Mutating a minibinder against an ArsR-family regulator

A proline near the start of a helix is the landmark of this site on an ArsR-family transcriptional regulator from Actinomycetes. The binder is a helical miniprotein of 64 residues. All structures and effects described here come from computation, not from experiment.

Target: MVTFVPEPRAQYGVPAPPFGRTALTSDRAERLSEVLKALAHPIRLQLVSLVANSPDGEACVCTISAGFAVSGPTISHHLRKLREAGVLVCERRGTWIYYRAVPGVLEPLISALTASASV

Starting binder: SNDAQRKLNAILPEFDMAYDKLKNSGKSDSEVLEEAEQVRDQLMKEYPDNKSDIQEKFEYLVND

Structure prediction before any mutation:
């Protein structure tokens, strides 16, 4: 590990970053905030859970819509919000669009906010 | 059904893609709105049986 100061101790009362991890930069904070905003809706949480727990971690849009009592445009809207935030990706296969959950979207947040147990 | 299938696999994604291009174009919010109305109107002409769903999707896109 390389530090900017050989003893980055709290010479100004500021604790060193967690061992093996870095403090969350403003760019990463902005990105993770967008992910959290996209997840901050009951339907979107349910959509991600449905897709992530589907076989092979993916589901066609018809299967997704059948699990909810909301209109097609409502489902389309929420899927768009999740795709824009990078929580889901989609792919056309034949006549159907499939959605897949992006693994590890919250890992940088977990790493930045939790103390390292490995120290 | 055939209608739900066409809507979810073609009509609504087509609107999303067109709107994405507008939002990423550098145009003002008022220009994006005006052009999104033109996309809505064209889609309603192409898919007359889905006008209400197209309108509902439009409202989601512009009121986000």
């Amino acid at each position: 590990m390389v530090t900017f100061v050989p003893e980055p101790r709290a010479q100004y009362g500021v604790p060193a970053p967690p061992f093996g991890r870095t403090a969350l930069t403003s760019d990463r904070a902005e990105r993770l905030s967008e992910v959290l905003k996209a997840l901050a809706h009951p339907i979107r949480l349910q959509l991600v859970s449905l897709v992530a727990n589907s076989p092979d971690g993916e589901a066609c849009v018809c299967t997704i819509s059948a699990g909810f009592a909301v209109s097609g445009p409502t489902i389309s809207h929420h899927l768009r919000k999740l795709r824009e935030a990078g929580v889901l990706v989609c792919e056309r296969r034949g006549t159907w669009i499939y959605y897949r959950a992006v693994p590890g979207v919250l890992e940088p947040l977990i790493s930045a906010l939790t103390a390292s147990a490995s120290v | 059904s055939n209608d739900a299938q066409r809507k979810l696999n073609a009509i609504l994604p087509e609107f999303d893609m067109a709107y994405d291009k507008l939002k990423n174009s550098g145009k003002s919010d008022s220009e994006v709105l005006e052009e999104a109305e033109q996309v809505r109107d064209q889609l309603m002409k192409e898919y007359p049986d889905n006008k209400s769903d197209i309108q509902e999707k439009f409202e989601y896109l512009v009121n986000d």

From Pro73, the target helix runs through Thr74, Ser76 and His77 to a charged patch of Arg80, Lys81, Arg83 and Glu84. Nearby strands carry Arg92, Trp96 and Ile97. The binder meets this surface with its first and third helices. Mutations are always in the binder, and the residues they touch belong to the target. Each mutant is compared with the working design, the best so far.

1. Tyr60Trp changes a third-helix ring that lies against Pro73, Thr74 and His77 and hydrogen-bonds to Thr74. It is predicted to be helpful and becomes the working design. Tryptophan keeps the same partners, while binder Leu8 gains Cys62 and Ser65, and binder Gln5 bonds to the Thr95 backbone. The benefit may come from a small resettling of the binder.

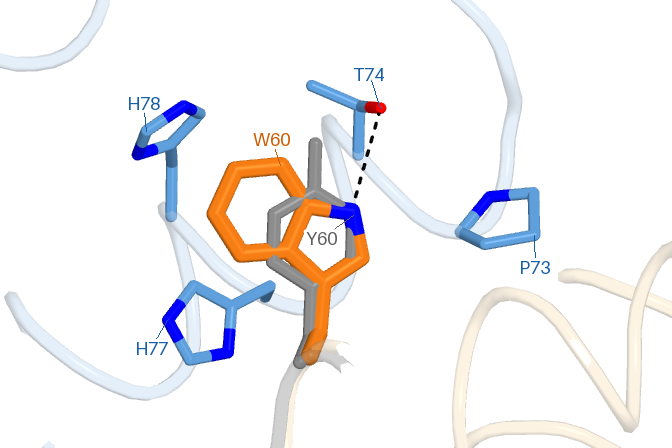
Tyr60Trp beside Pro73, Thr74 and His77, with the old side chain gray, the new one orange and target residues blue. Only one of the repeated predictions is pictured each time, with dashes for its possible hydrogen bonds; only those that persist from model to model count as bonds in the text.

2. Ala10Tyr + Trp60Tyr enlarges a first-helix alanine that only grazes Arg92 and reverts the tryptophan on Pro73, Thr74 and His77. The pair is predicted to be helpful and is carried forward. Tyr10 packs against Arg92 and Thr95, and Tyr60 resumes its contacts. Only Tyr10 now differs from the start, so it earns the credit for that overall gain, probably by covering surface alanine cannot reach.

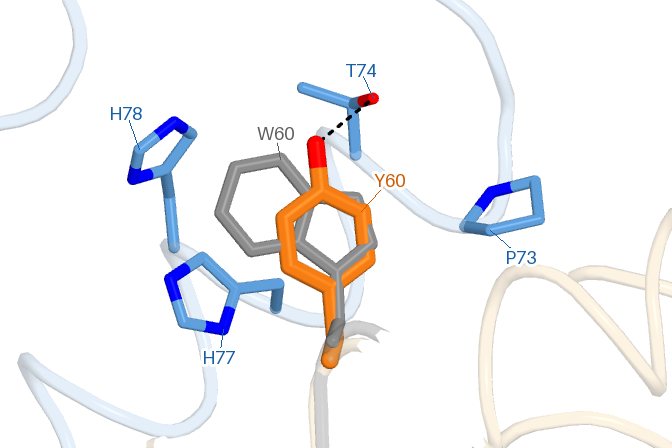
Trp60Tyr with Pro73, Thr74 and His77.

3. Glu56Ile + Leu61Glu alters two third-helix residues: Glu56 touches Pro73 and hydrogen-bonds to Ser71 and Thr74, and Leu61 rests on Arg80. The mutant is predicted to be harmful. Ile56 keeps only Pro73, while Glu61 adds a salt bridge to Arg80 and a hydrogen bond to His77. These may not repay the cost of confining a charge where leucine sat, though either mutation could be responsible.

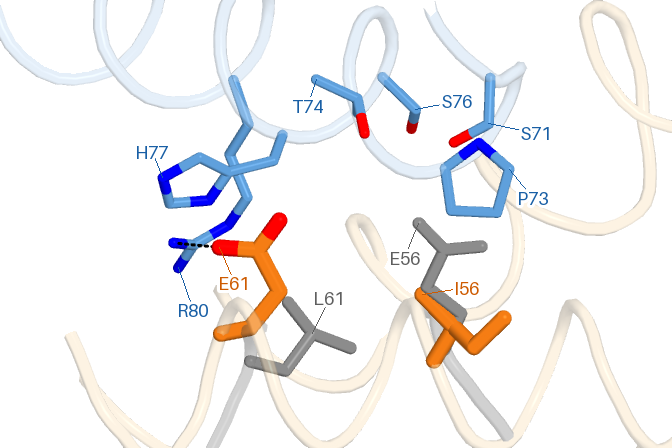
Leu61Glu and Glu56Ile among Ser71, Pro73, Thr74, His77 and Arg80.

4. Tyr19Trp enlarges a first-helix ring that just brushes Arg80. The prediction is that it is harmless, with no gain, so Tyr19 stays. Tryptophan makes equally marginal contact, suggesting that this position lies at the fringe of the interface.

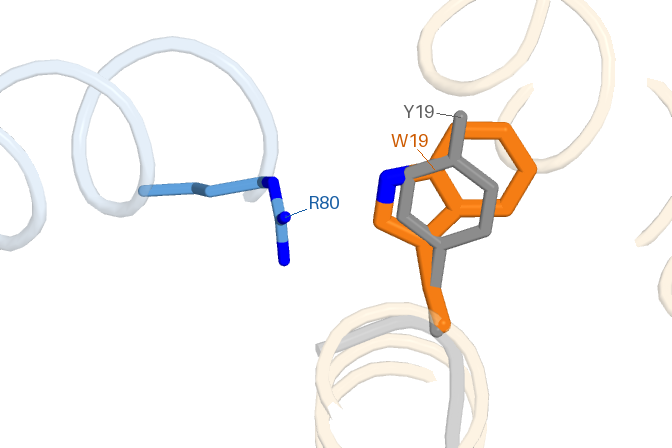
Tyr19Trp near Arg80.

5. Asp20Arg + Tyr60Leu replaces a first-helix aspartate that pairs with Arg80 and Arg83, close to Glu84, and the ring over Pro73, Thr74 and His77. This is predicted to be very harmful, and no reliable binding pose emerges. Arg20 would face two arginines, and Leu60 lacks both a flat ring and a group to bond with Thr74. Either could explain the loss.

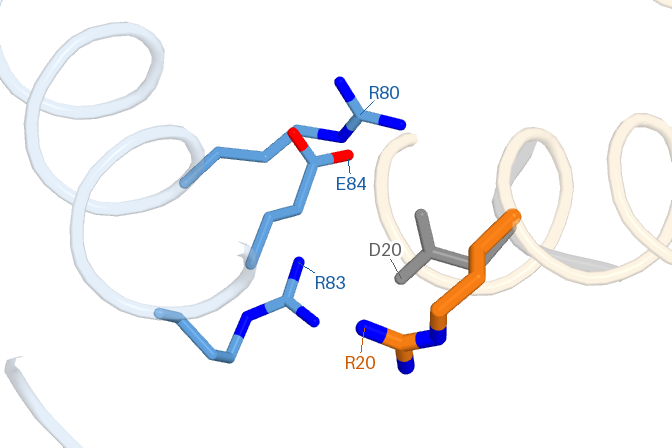
Asp20Arg near Arg80, Arg83 and Glu84, with the mutant laid onto the earlier design's pose.

6. Asp16Glu + Glu59Leu lengthens the first-helix acid that forms a salt bridge with Arg80 and changes a third-helix residue with no lasting target contact. The combination is predicted to be very harmful, leaving the binder's placement uncertain. Position 16 keeps its charge, so its reach may matter, although Leu59 could instead affect the binder itself.

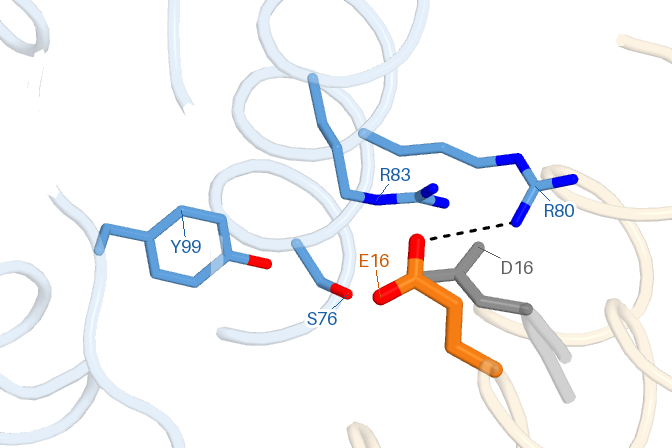
Asp16Glu with Ser76, Arg80, Arg83 and Tyr99.

7. Asp53Tyr + Lys57Glu changes two third-helix neighbors: Asp53 sits against Pro73, and Lys57 touches and hydrogen-bonds to Ser76. A very harmful effect is predicted, with no dependable model of the complex. Tyrosine may crowd the proline, or another acid may be unwelcome on an already acidic stretch of the binder.

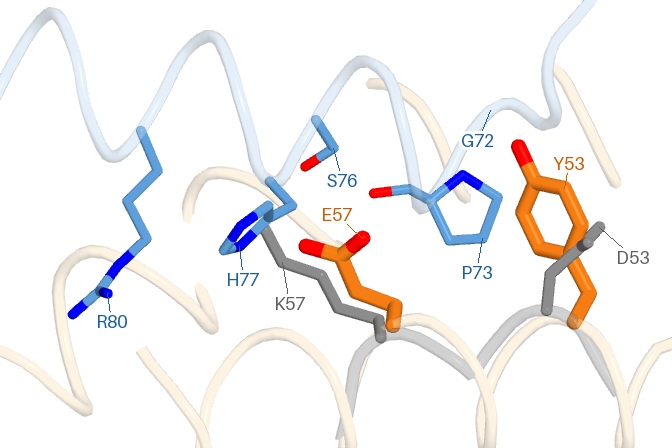
Lys57Glu and Asp53Tyr near Pro73, Ser76 and His77, with the mutant laid onto the earlier design's pose.

8. Leu8Gly + Tyr10Leu removes a first-helix side chain lying on Val61, Cys62, Ser65 and Gly72, and replaces the ring on Arg92 and Thr95. Together they are predicted to be very harmful. Gly8 has no steady partner, Leu10 moves to Thr95 and Ile97, and binder Asn9 loses Arg92, Trp96 and Ile97. Lost packing and glycine's tendency to loosen helices probably disturb this end of the interface.

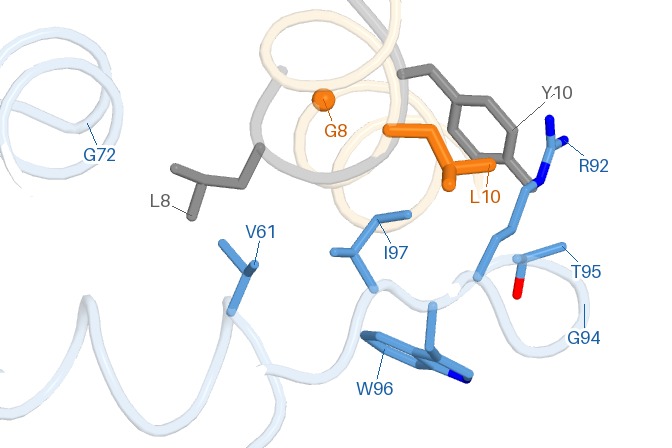
Tyr10Leu and Leu8Gly with Val61, Gly72, Arg92, Thr95 and Ile97.

9. Leu61Val shortens the third-helix side chain resting on Arg80. This one mutation is predicted to be very harmful. Valine still touches Arg80, so the contacts do not explain the size of the effect. Its branching near the backbone suits helices poorly, and it may fill the space less well.

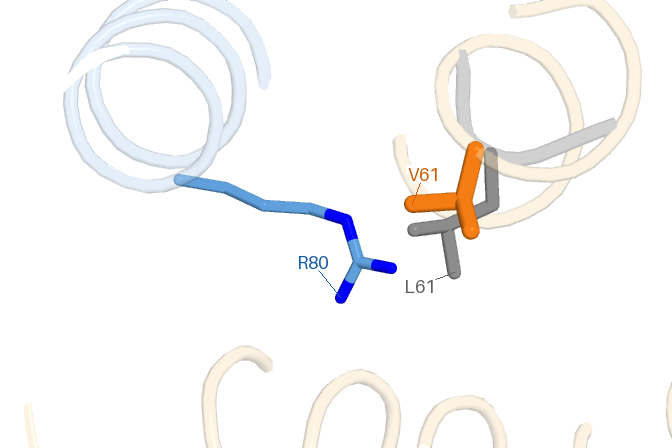
Leu61Val beside Arg80.

10. Pro13Trp + Lys57Phe replaces a first-helix proline that touches Ile97 and the lysine bonded to Ser76. The mutant is predicted to be helpful and becomes the working design. Trp13 spans Arg92 and Ile97, and Phe57 covers Pro73 and Ser76. Binder Arg6 gains Thr95 and Trp96, while binder Leu8 leaves Val61, Cys62 and Ser65. Broader aromatic packing and removal of a mid-helix proline are plausible reasons, but the two mutations cannot be separated.

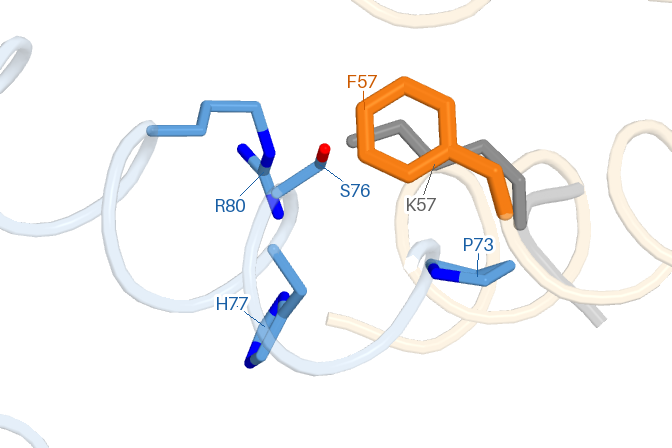
Lys57Phe with Pro73, Ser76, His77 and Arg80.

11. Asp16Met + Ser30Gly changes the aspartate, which now lies on Arg80 and pairs with Arg83, and a second-helix serine with no steady target contact. The predicted result is very harmful. Met16 touches both arginines but cannot form a salt bridge, and Gly30 gains no partner. The missing carboxylate is a likely cause, though glycine could also weaken the fold.

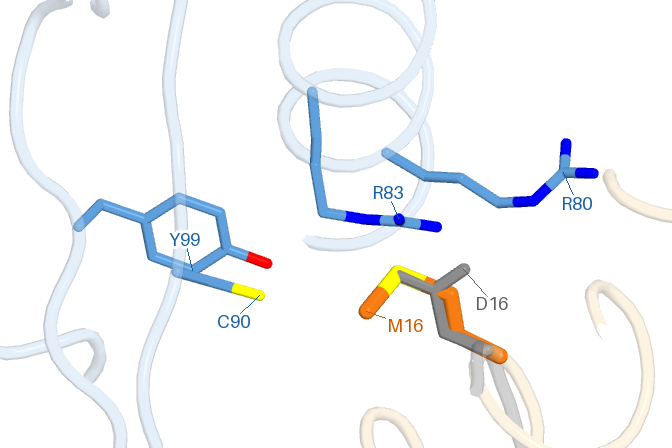
Asp16Met among Arg80, Arg83, Cys90 and Tyr99.

12. Asp16Asn swaps that same acid, against Arg80 and Arg83, for an amide of similar size. It is predicted to be very harmful, and the binder finds no convincing pose. With nothing else changed, this points to a need for negative charge. The earlier glutamate mutant hints that the side chain must also be short.

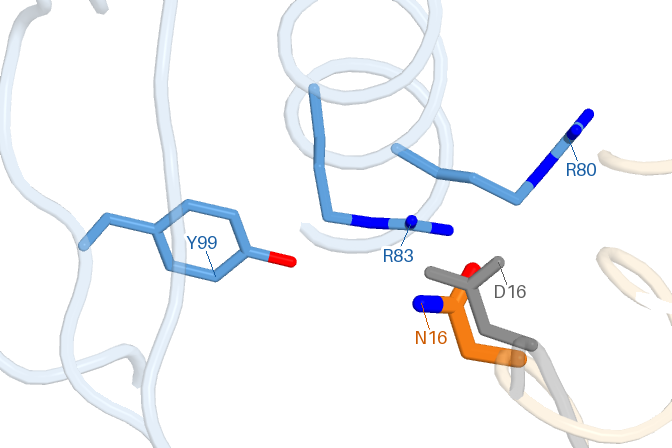
Asp16Asn with Arg80, Arg83 and Tyr99.

13. Arg6Lys + Leu12Asn alters two first-helix residues: Arg6 lies on Thr95 and Trp96 and hydrogen-bonds to Thr95, and Leu12 packs on Pro73 and Ser76. The pair is predicted to be very harmful. Lys6 preserves the arginine's contacts, whereas Asn12 bonds to Ser76 but loses Pro73, and binder Glu56 loses its bond to Thr74. A polar amide is probably a poor cover for the proline ring.

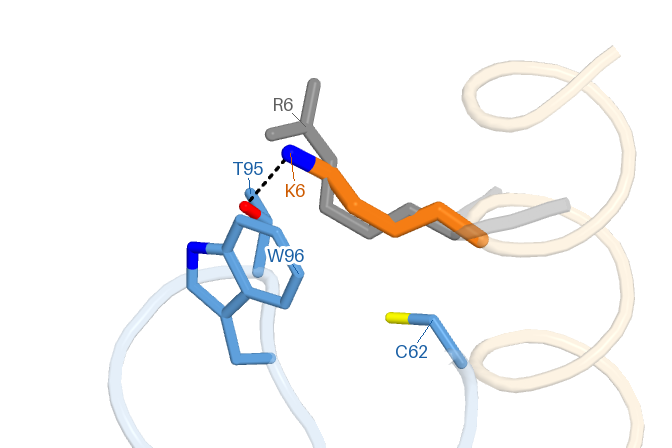
Arg6Lys near Cys62, Thr95 and Trp96.

14. Trp13Tyr + Glu56Ser changes the ring on Arg92 and Ile97 and shortens the acid that touches Pro73 and bonds to Ser71 and Thr74. These are predicted to be harmless, but bring no gain and are not kept. Tyr13 retains its partners and adds Cys90, while Ser56 keeps only Pro73. The glutamate's hydrogen bonds seem dispensable, unless tyrosine offsets their loss.

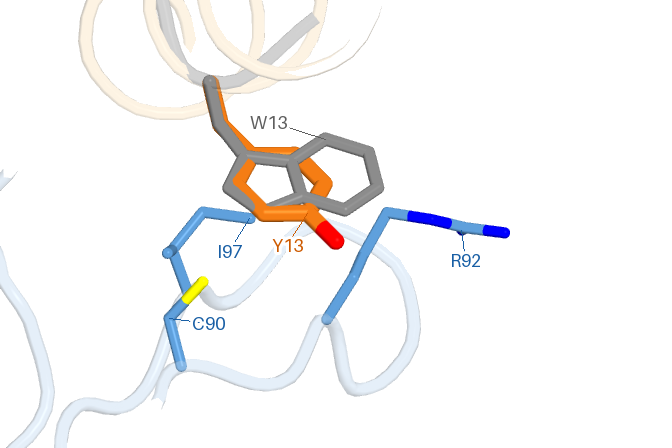
Trp13Tyr with Cys90, Arg92 and Ile97.

15. Arg6Lys + Leu12Ile returns to the arginine on Thr95 and Trp96 and the leucine on Pro73 and Ser76. This mutant is predicted to be harmful, though less so than the asparagine version. Lys6 now touches only Trp96, and Ile12 keeps both of leucine's partners. Since the two mutants share Lys6, their difference favors a hydrophobic residue at 12. The remaining penalty could come from lysine or from isoleucine's shape.

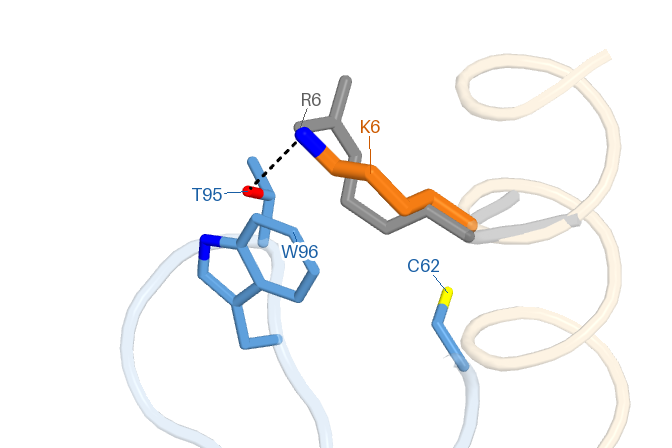
Arg6Lys alongside Cys62, Thr95 and Trp96.

16. Asp64Glu lengthens the binder's last residue, which pairs with Arg80 and Lys81 near the like charge of Glu84. The change is predicted to be harmless, without benefit, and Asp64 stays. Glu64 keeps the Arg80 salt bridge but loses Lys81. A chain end can probably accommodate either acid.

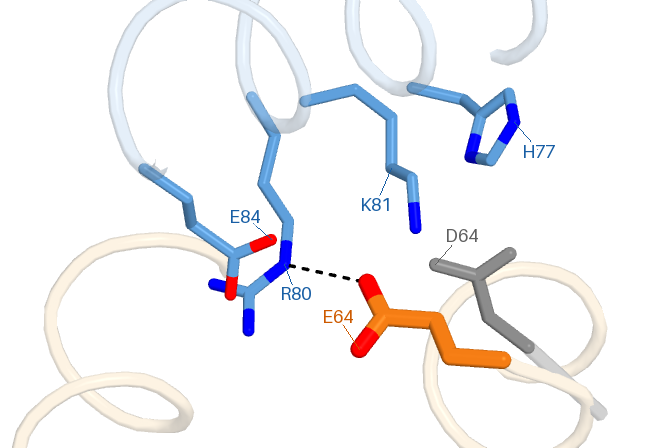
Asp64Glu among His77, Arg80, Lys81 and Glu84.

17. Asp53Glu extends the third-helix acid lying against Pro73. It too is predicted to be harmless, and the working design is unchanged. Glu53 touches the same proline and gains nothing, so the extra length probably goes unused.

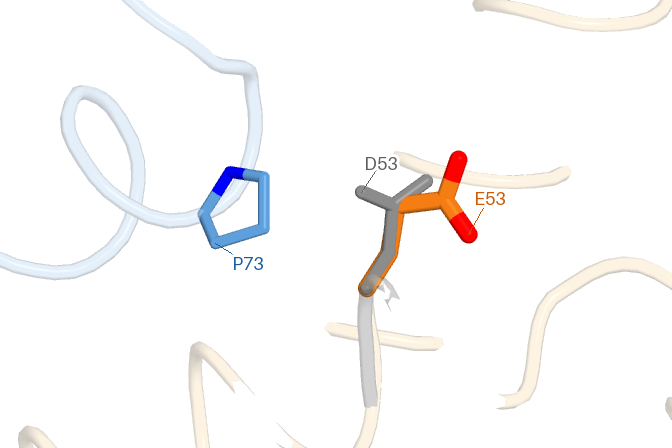
Asp53Glu beside Pro73.

The best design is mutant 10, which carries Ala10Tyr + Pro13Trp + Lys57Phe. It is predicted to be a large improvement on the start, with a confidently modelled interface.

Final binder: SNDAQRKLNYILWEFDMAYDKLKNSGKSDSEVLEEAEQVRDQLMKEYPDNKSDIQEFFEYLVND

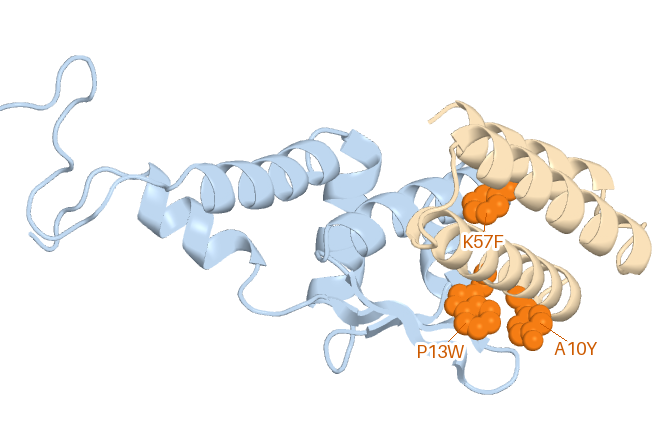
The final complex, with the target pale blue, the binder pale orange and side chains that differ from the start as orange spheres.

The predictions favor a binder that surrounds target Pro73 with hydrophobic side chains: leucine at binder position 12, phenylalanine at 57 and tyrosine or tryptophan at 60. Against target Arg92 and Ile97 they favor aromatic rings, with tyrosine at 10 and tryptophan or tyrosine at 13. Facing target Arg80 and Arg83, the clearest preferences are aspartate at 16 and leucine at 61. Arg6 and Asp20 of the binder are worth keeping, although neither is tested alone.

Binder positions 19, 53 and 64 tolerate conservative swaps, and 56 appears to accept serine. The predictions argue most directly against neutralizing Asp16 or shortening Leu61. The paired mutants also caution against a polar residue at 12, glycine at 8, a positive charge at 20 and loss of the ring at 60.